Reading a nanobody interface against a Lentzea DUF4258 protein

How can a binder grip a surface that mixes greasy and charged groups? This site on a DUF4258 domain-containing protein from Lentzea sets aromatic rings among acidic and basic side chains, so burying one risks stripping water from another. All structures and binding effects here are computational predictions, not experimental measurements.

Target: MDHLHRIEYRRRKPSGALDLELVEEVVDHGWYIRKGEEWRRHYTLECAHDFLSRTETKAGTFAVSVWRDGVRVCTVAMEWSPTKG

Starting nanobody: QVQLVESGGGLVQPGGSLRLSCAASGFTFSDYSMNWYRQVPGQGLEWVTSINRSGYQFYADSVKGRFTVSRDNPKSTVSLQMNSLKPEDTGVYYCMALRLGPRREEHWGQGTQVTVSS

Modelled complex:
């Protein structure tokens, strides 16, 4: 069964305000059947590292949220830095 | 034909070490994040560690500081160094390749048995 994932990337300003900067929409073909918060955090962080790298996003602090079929299932905070490698 | 083949499993005493390897073929290895999962007796499938295309490493809390994941893109291999092994690390360890982005794909190996016992 296919599920729509909307992944929202909000940059944290020095003031603490969150600014929606990027959105990625992907189809999950049932692979998101892992359970537990640790798995959801891992998935969200891995998606973020992949997308922020592909879009060449500048370093910063982000709040990253995954919405599955319109329901938010995870939010994580992360520090992003482009990899030199 | 996509293939992932795990190796390096075995029987070790608590506190011992093992190094698992996963050889990949049939896809562009550098486009995938590489993942290790384990099937623990009496429990479901558990995520252990991942290494993304850029070499960034992710670890489950239960293995942080004891396990190290690495990848060798020219050889199309991912490795898992497991140190300070505990009986609760016993299980079948699976290699999984995940292509992220708009068209996600996953491929699974057949698993290799790790047994940690006195």
């Amino acid at each position: 069964m296919d599920h729509l994932h909307r992944i929202e990337y909000r940059r944290r300003k020095p003031s603490g305000a969150l600014d929606l900067e990027l959105v990625e929409e992907v189809v999950d073909h049932g692979w998101y059947i892992r359970k537990g918060e640790e798995w959801r955090r891992h998935y969200t962080l891995e998606c973020a590292h992949d997308f922020l790298s592909r879009t060449e996003t500048k370093a910063g602090t982000f709040a990253v949220s995954v919405w599955r079929d319109g329901v938010r299932v995870c939010t994580v905070a992360m520090e992003w830095s482009p990899t030199k490698g | 034909q996509v293939q992932l083949v795990e190796s390096g499993g075995g029987l070790v005493q608590p506190g011992g070490s093992l190094r698992l390897s996963c050889a990949a073929s049939g896809f562009t290895f550098s486009d995938y994040s590489m993942n290790w999962y384990r099937q623990v007796p009496g429990q479901g499938l558990e995520w252990v560690t991942s290494i993304n295309r850029s070499g960034y490493q992710f670890y489950a809390d239960s293995v942080k500081g004891r396990f190290t994941v690495s990848r060798d893109n020219p050889k199309s291999t991912v490795s898992l160094q497991m140190n300070s092994l505990k009986p609760e690390d016993t299980g079948v360890y699976y290699c999984m390749a995940l292509r992220l982005g708009p068209r996600r794909e996953e491929h699974w190996g057949q698993g290799t048995q790790v047994t940690v016992s006195s």

Numbering is sequential along each chain, not by antibody convention. Every mutation is in the binder and is judged against the template, the best design so far.

1. How does predicted affinity change with Ser50Asn and Gly101Glu together? It falls. In CDR2, Ser50 hydrogen-bonds to target His42, while CDR3's Gly101 grazes target Glu24, Val26, Asp50 and Arg54. The variant cannot be placed reliably, and either mutation could be responsible.

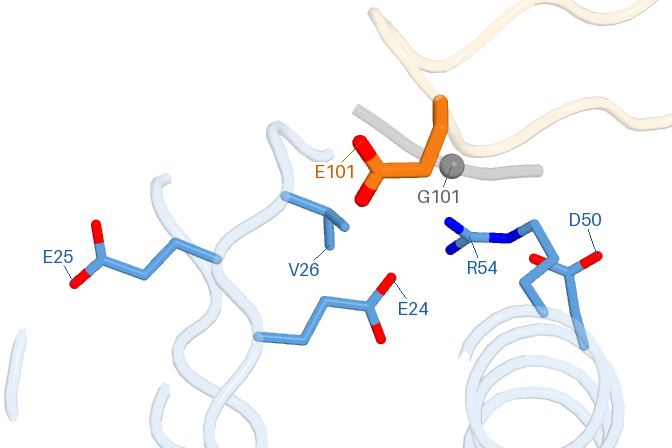
Gly101Glu near target Glu24, Asp50 and Arg54, with the old residue gray, the new one orange and the target's residues blue. Only one of the repeated predictions is pictured each time, with dashes for its possible hydrogen bonds; the text goes by what most predictions agree on, which may be fewer bonds.

2. Can you tell how modelled binding shifts, if at all, with Asn52Tyr? It shifts downward. Asn52 in CDR2 only brushes target His49. A bulky ring may not fit here, but with no dependable pose that remains a guess.

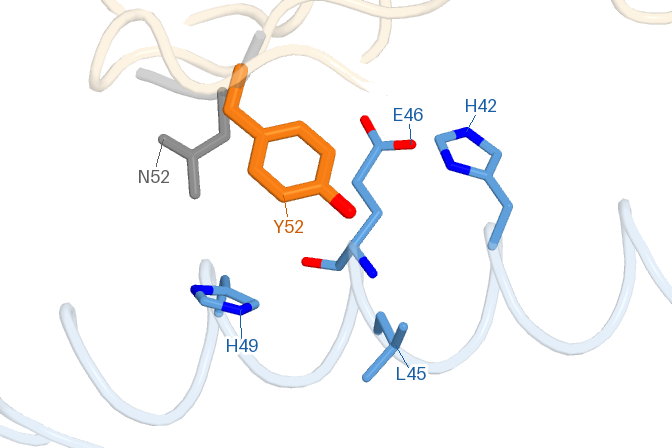
Asn52Tyr with target His42, Leu45, Glu46 and His49.

3. Would you regret ordering Arg53Lys with Tyr56Phe? Not really; predicted binding is about unchanged. In CDR2, lysine keeps the salt bridge to target Asp50 and sheds arginine's close approach to the like-charged target Arg54. However, Phe56 leaves target His49, and binder Phe58 loses target Leu45. Gains and losses may cancel, and the template stays.

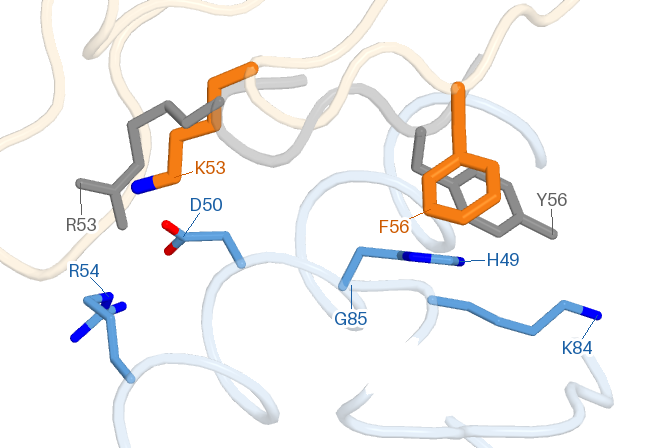
Arg53Lys and Tyr56Phe with target His49, Asp50, Arg54, Lys84 and Gly85.

4. Suppose Leu100Ile is introduced: what happens to predicted binding? It decreases. Leu100 in CDR3 lies against Glu46, Cys47 and Asp50 on the target helix. Isoleucine is just as greasy but branches nearer the backbone, so shape probably matters, although its placement is uncertain.

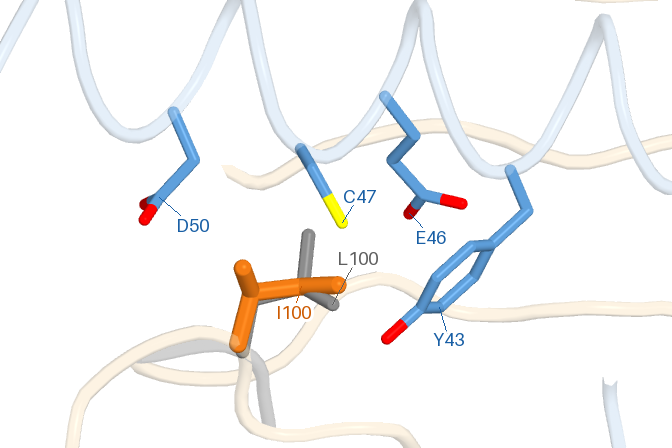
Leu100Ile with target Tyr43, Glu46, Cys47 and Asp50.

5. Does Arg104Ala gain or lose computed affinity? It loses affinity. This CDR3 arginine rests on target Val26 and hydrogen-bonds to target Tyr43. No trustworthy pose emerges, but a methyl group presumably cannot replace either the long stem or the polar tip.

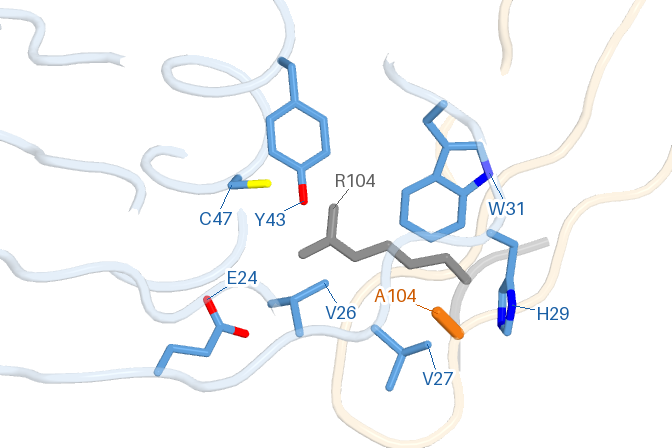
Arg104Ala with target residues including Val26 and Tyr43.

6. Is Tyr56Trp bad news for predicted binding? Yes, it is. Tyr56 leans on target His49, and the larger indole may fit that spot less well. The modelled complex is too uncertain to confirm this.

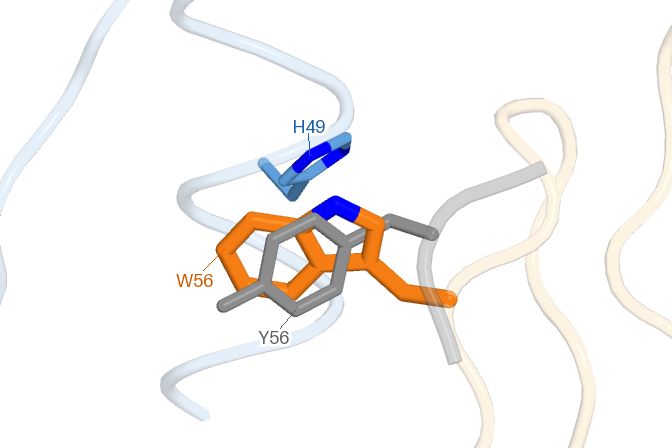
Tyr56Trp beside target His49.

7. What change in predicted affinity follows Leu100Asp? It falls. Aspartate would put a negative charge where leucine touches the acidic target residues Glu46 and Asp50. Repulsion and lost packing are plausible causes, though the variant has no reliable pose.

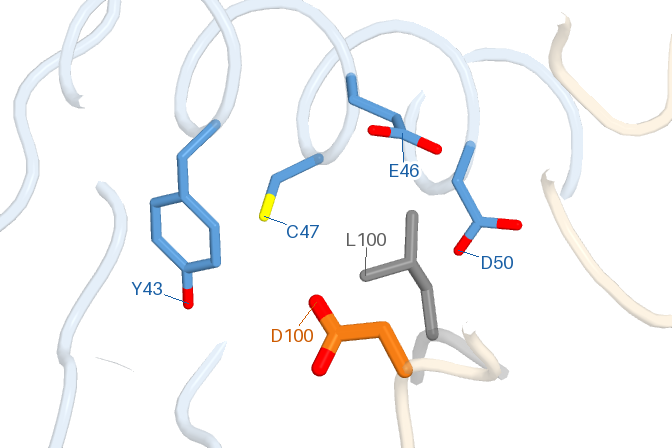
Leu100Asp laid onto the template's pose, with target Tyr43, Glu46, Cys47 and Asp50.

8. Which way, if any, does modelled binding shift with Gly101Lys? It shifts downward. Glycine sits near target acids, but also near target Arg54. A long, charged chain may be crowded or repelled here; its contacts cannot be established.

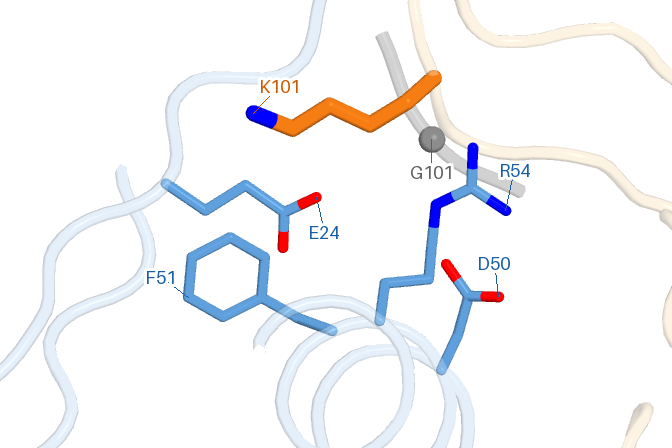
Gly101Lys with target Glu24, Asp50, Phe51 and Arg54.

9. Is Ser54Asn an order you would regret? Not really; computed binding stays about level. In CDR2, a glancing contact with target Ser53 becomes a hydrogen bond, which may merely replace one with water. The template is unchanged.

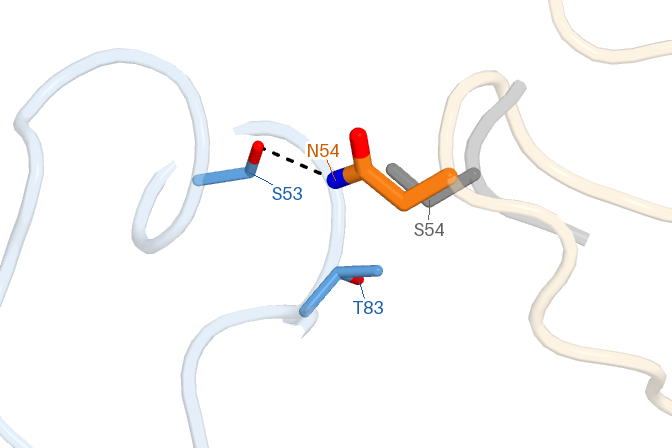
Ser54Asn with target Ser53 and Thr83.

10. If Gly101Ser and Glu106Asp go in together, what happens to predicted binding? It increases. Ser101 nestles against target Arg54 and hydrogen-bonds to it. Further along CDR3, Asp106 keeps glutamate's contact with target Trp31 but gives up the salt bridge to target Arg34. The serine is a plausible source of the gain, but this step cannot separate the two. Both enter the template.

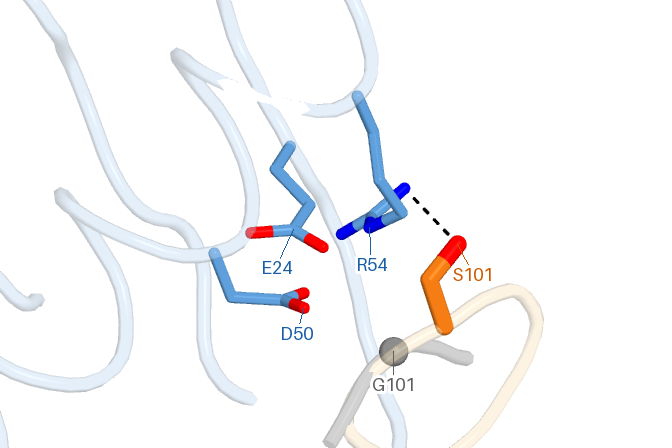
Gly101Ser with target Glu24, Asp50 and Arg54.

11. Compared with this template, does Tyr56Arg gain or lose predicted affinity? It loses affinity. Arginine retains the contact with target His49 and adds a hydrogen bond to it, but the binder's framework Trp47 loses one to target His42. The new bond apparently does not make up for replacing the ring.

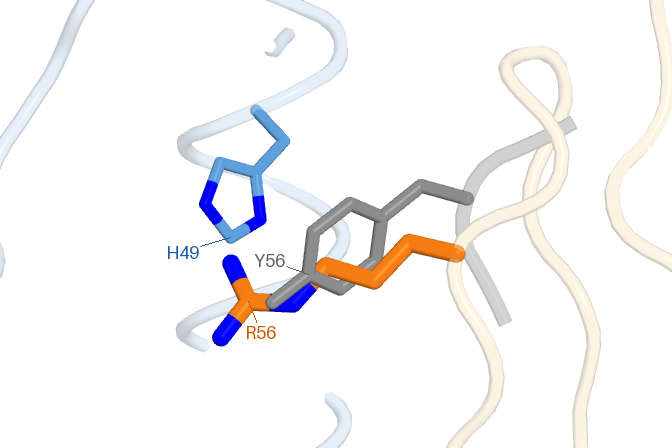
Tyr56Arg beside target His49.

12. Is Ser50Val with Tyr56Gln bad news for modelled binding? Yes, very bad news. Valine lacks the hydroxyl that bonds to target His42, and glutamine lacks the ring that covers target His49. No credible pose results, and the blame cannot be divided.

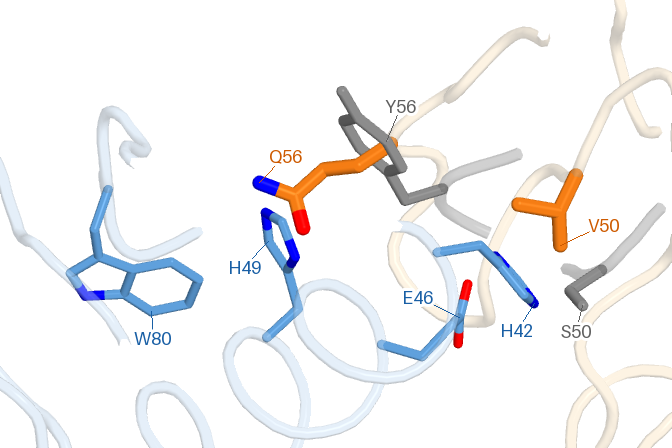
Ser50Val and Tyr56Gln with target His42, Glu46, His49 and Trp80.

13. How does predicted affinity respond to Asn52Ala? It falls, and the pose is uncertain. Asparagine's faint contact with target His49 does not explain this. Since both larger and smaller replacements fare worse, Asn52 may help shape CDR2.

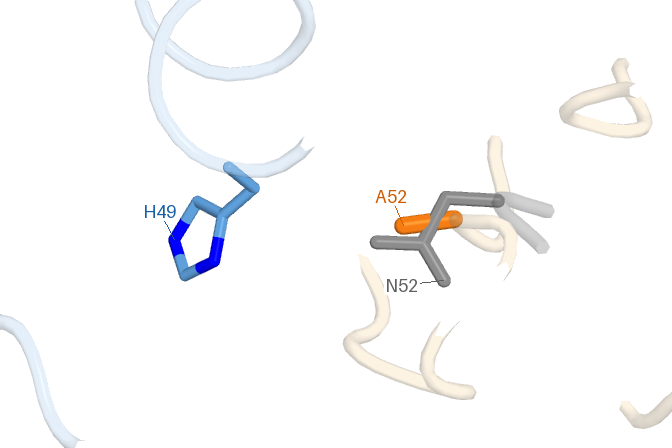
Asn52Ala beside target His49.

14. Can you say whether modelled binding shifts with Asp106Tyr? It shifts sharply upward. Both residues touch target Trp31, so the partner stays the same while the chemistry changes. An aromatic ring probably covers the indole better and costs less to pull out of water than a carboxylate. Tyr106 joins the template.

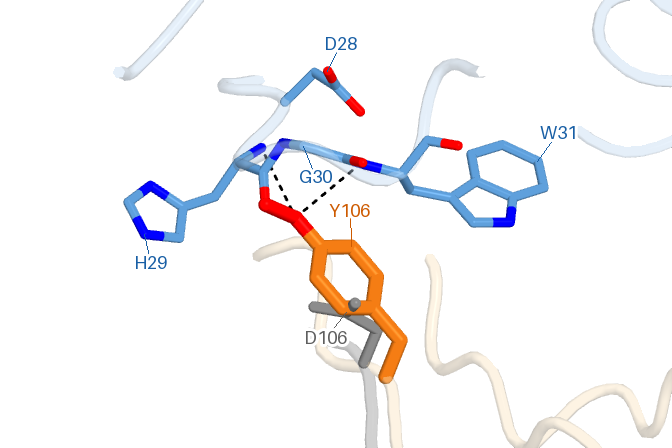
Asp106Tyr with target Asp28, His29, Gly30 and Trp31.

15. Would ordering Leu98Asp with Arg103Lys be cause for regret? Probably; predicted binding gets far worse. In CDR3, Leu98 presses on target Trp31, while Arg103 skims target His29. A charge against the indole is the likelier culprit, but the mutations come as a pair and leave no dependable pose.

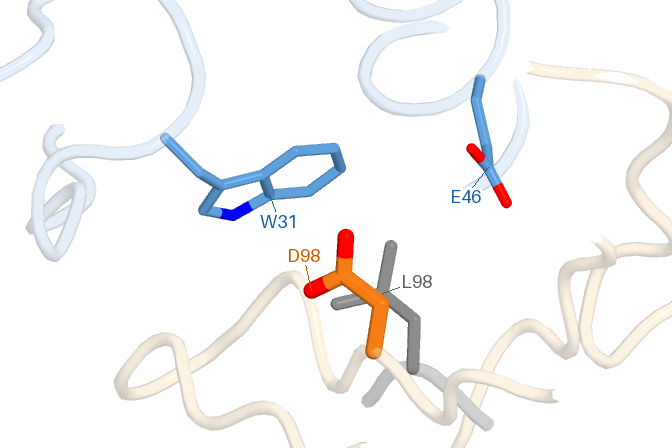
Leu98Asp with target Trp31 and Glu46.

16. Suppose Tyr56Arg is made in the template carrying Tyr106: what happens to computed binding? It decreases. Arginine again touches and hydrogen-bonds to target His49, and this time binder Phe58 loses its contact with target Glu46. Two backgrounds now suggest that arginine unsettles nearby interactions.

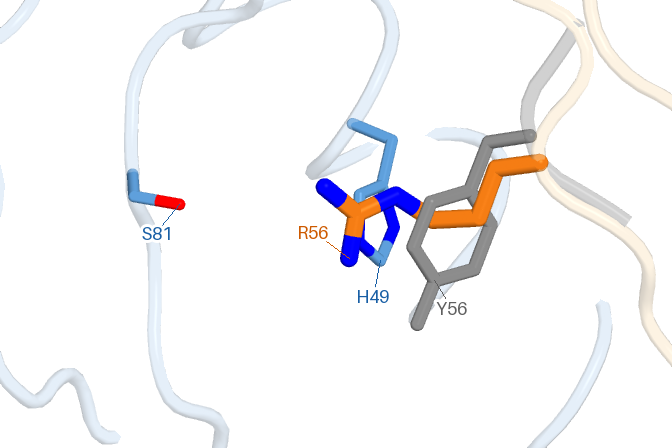
Tyr56Arg with target His49 and Ser81.

17. Does Leu100Lys gain or lose predicted affinity? It loses a great deal. Lysine forms a salt bridge with target Glu46 but abandons target Cys47 and Asp50. Binder Tyr37 also loses target Ile33, and the hydrogen bonds from binder Trp47 to target His42 and binder Ser101 to target Arg54 vanish. With isoleucine and aspartate also worse, leucine's fit seems to matter more than charge pairing.

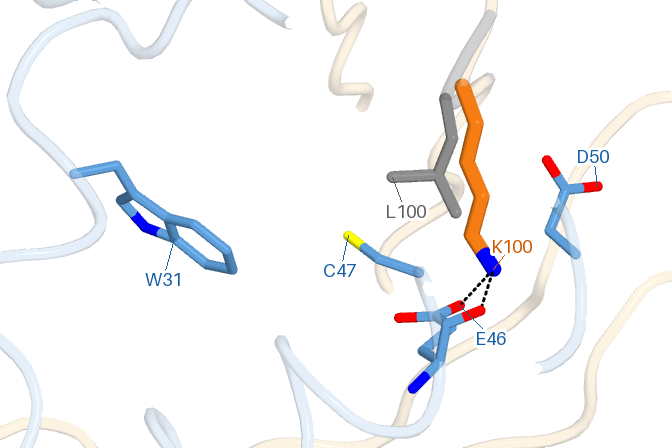
Leu100Lys with target Trp31, Glu46, Cys47 and Asp50.

18. Is Phe58Tyr bad news for predicted binding? No, it is good news. This CDR2 ring still lies across target His42, Leu45, Glu46 and His49, and now hydrogen-bonds to His49 too. Adding that bond with the packing intact seems to outweigh losing the one between binder Trp47 and target His42. Tyr58 is carried forward.

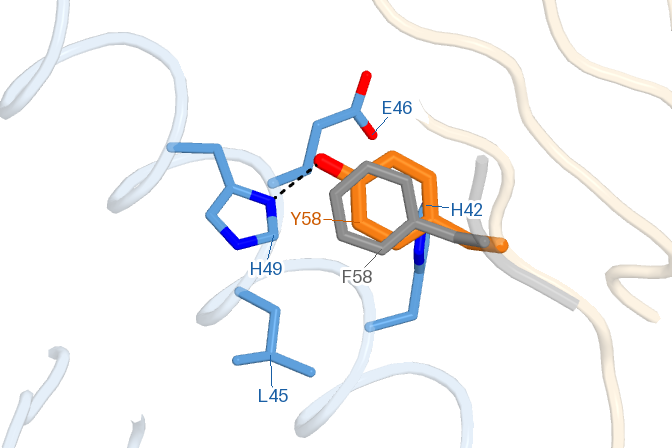
Phe58Tyr with target His42, Leu45, Glu46 and His49.

19. What does Pro102Ser do to predicted affinity? It lowers it. In CDR3, proline hardly reaches target Val26, whereas serine makes a backbone-to-backbone hydrogen bond with target Val27. Binder Arg103 gains contact with Val27 and a salt bridge to target Asp2. However, binder Ser101 lets go of target Arg54, and binder Asp61 stops packing against target Glu38. Proline may hold the loop in a more useful shape.

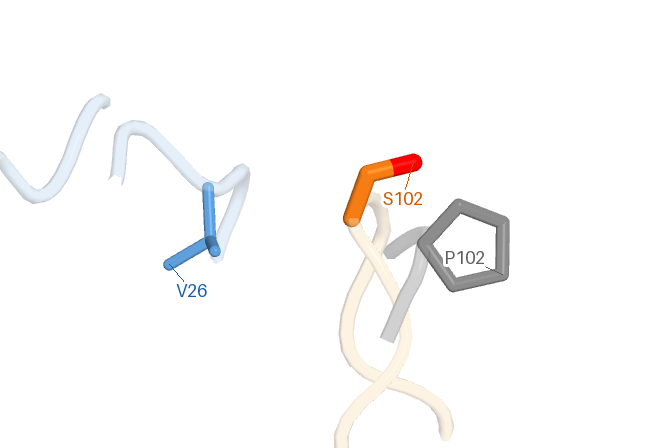
Pro102Ser beside target Val26.

The best design is the template from step 18. It carries Phe58Tyr, Gly101Ser and Glu106Tyr (by way of aspartate), has a confidently modelled interface, and is predicted to bind far better than the start.

Final nanobody: QVQLVESGGGLVQPGGSLRLSCAASGFTFSDYSMNWYRQVPGQGLEWVTSINRSGYQYYADSVKGRFTVSRDNPKSTVSLQMNSLKPEDTGVYYCMALRLSPRREYHWGQGTQVTVSS

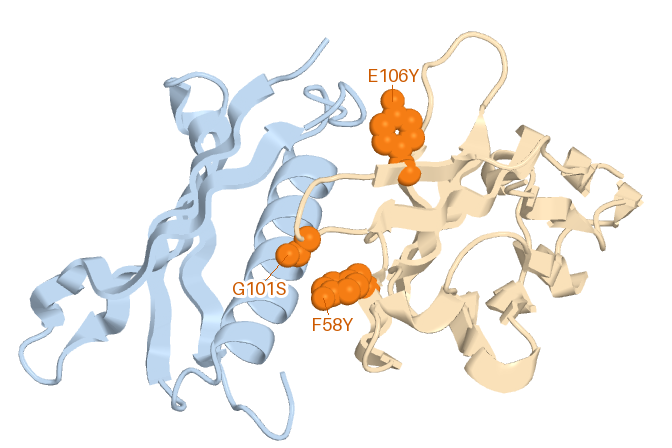
The whole final complex, with the target pale blue, the binder pale orange and side chains that differ from the start as orange spheres.

So what does this target want? The predictions favor aromatic and nonpolar cover for target Trp31, supplied by binder Tyr106 alongside Met96, Leu98 and Trp108. Along the target helix from His42 to Asp50, they favor leucine at binder position 100 and tyrosines at 56 and 58. The binder's framework Tyr37 and Trp47 cover target Trp39, though neither was varied.

Polar links complete the modelled interface: binder Ser33 to target Glu46, Ser50 to His42, a positive residue at 53 to Asp50, Ser101 to Arg54, and Arg104 to Tyr43. Of these, only Arg104 was tested by removing it alone. The predictions also favor keeping binder Asn52 and Pro102, despite their light contacts.

They argue against charge or altered branching at binder position 100, lysine at 101, and tryptophan or arginine at 56. A new hydrogen bond or salt bridge tends to help predicted binding here only when the surrounding packing survives.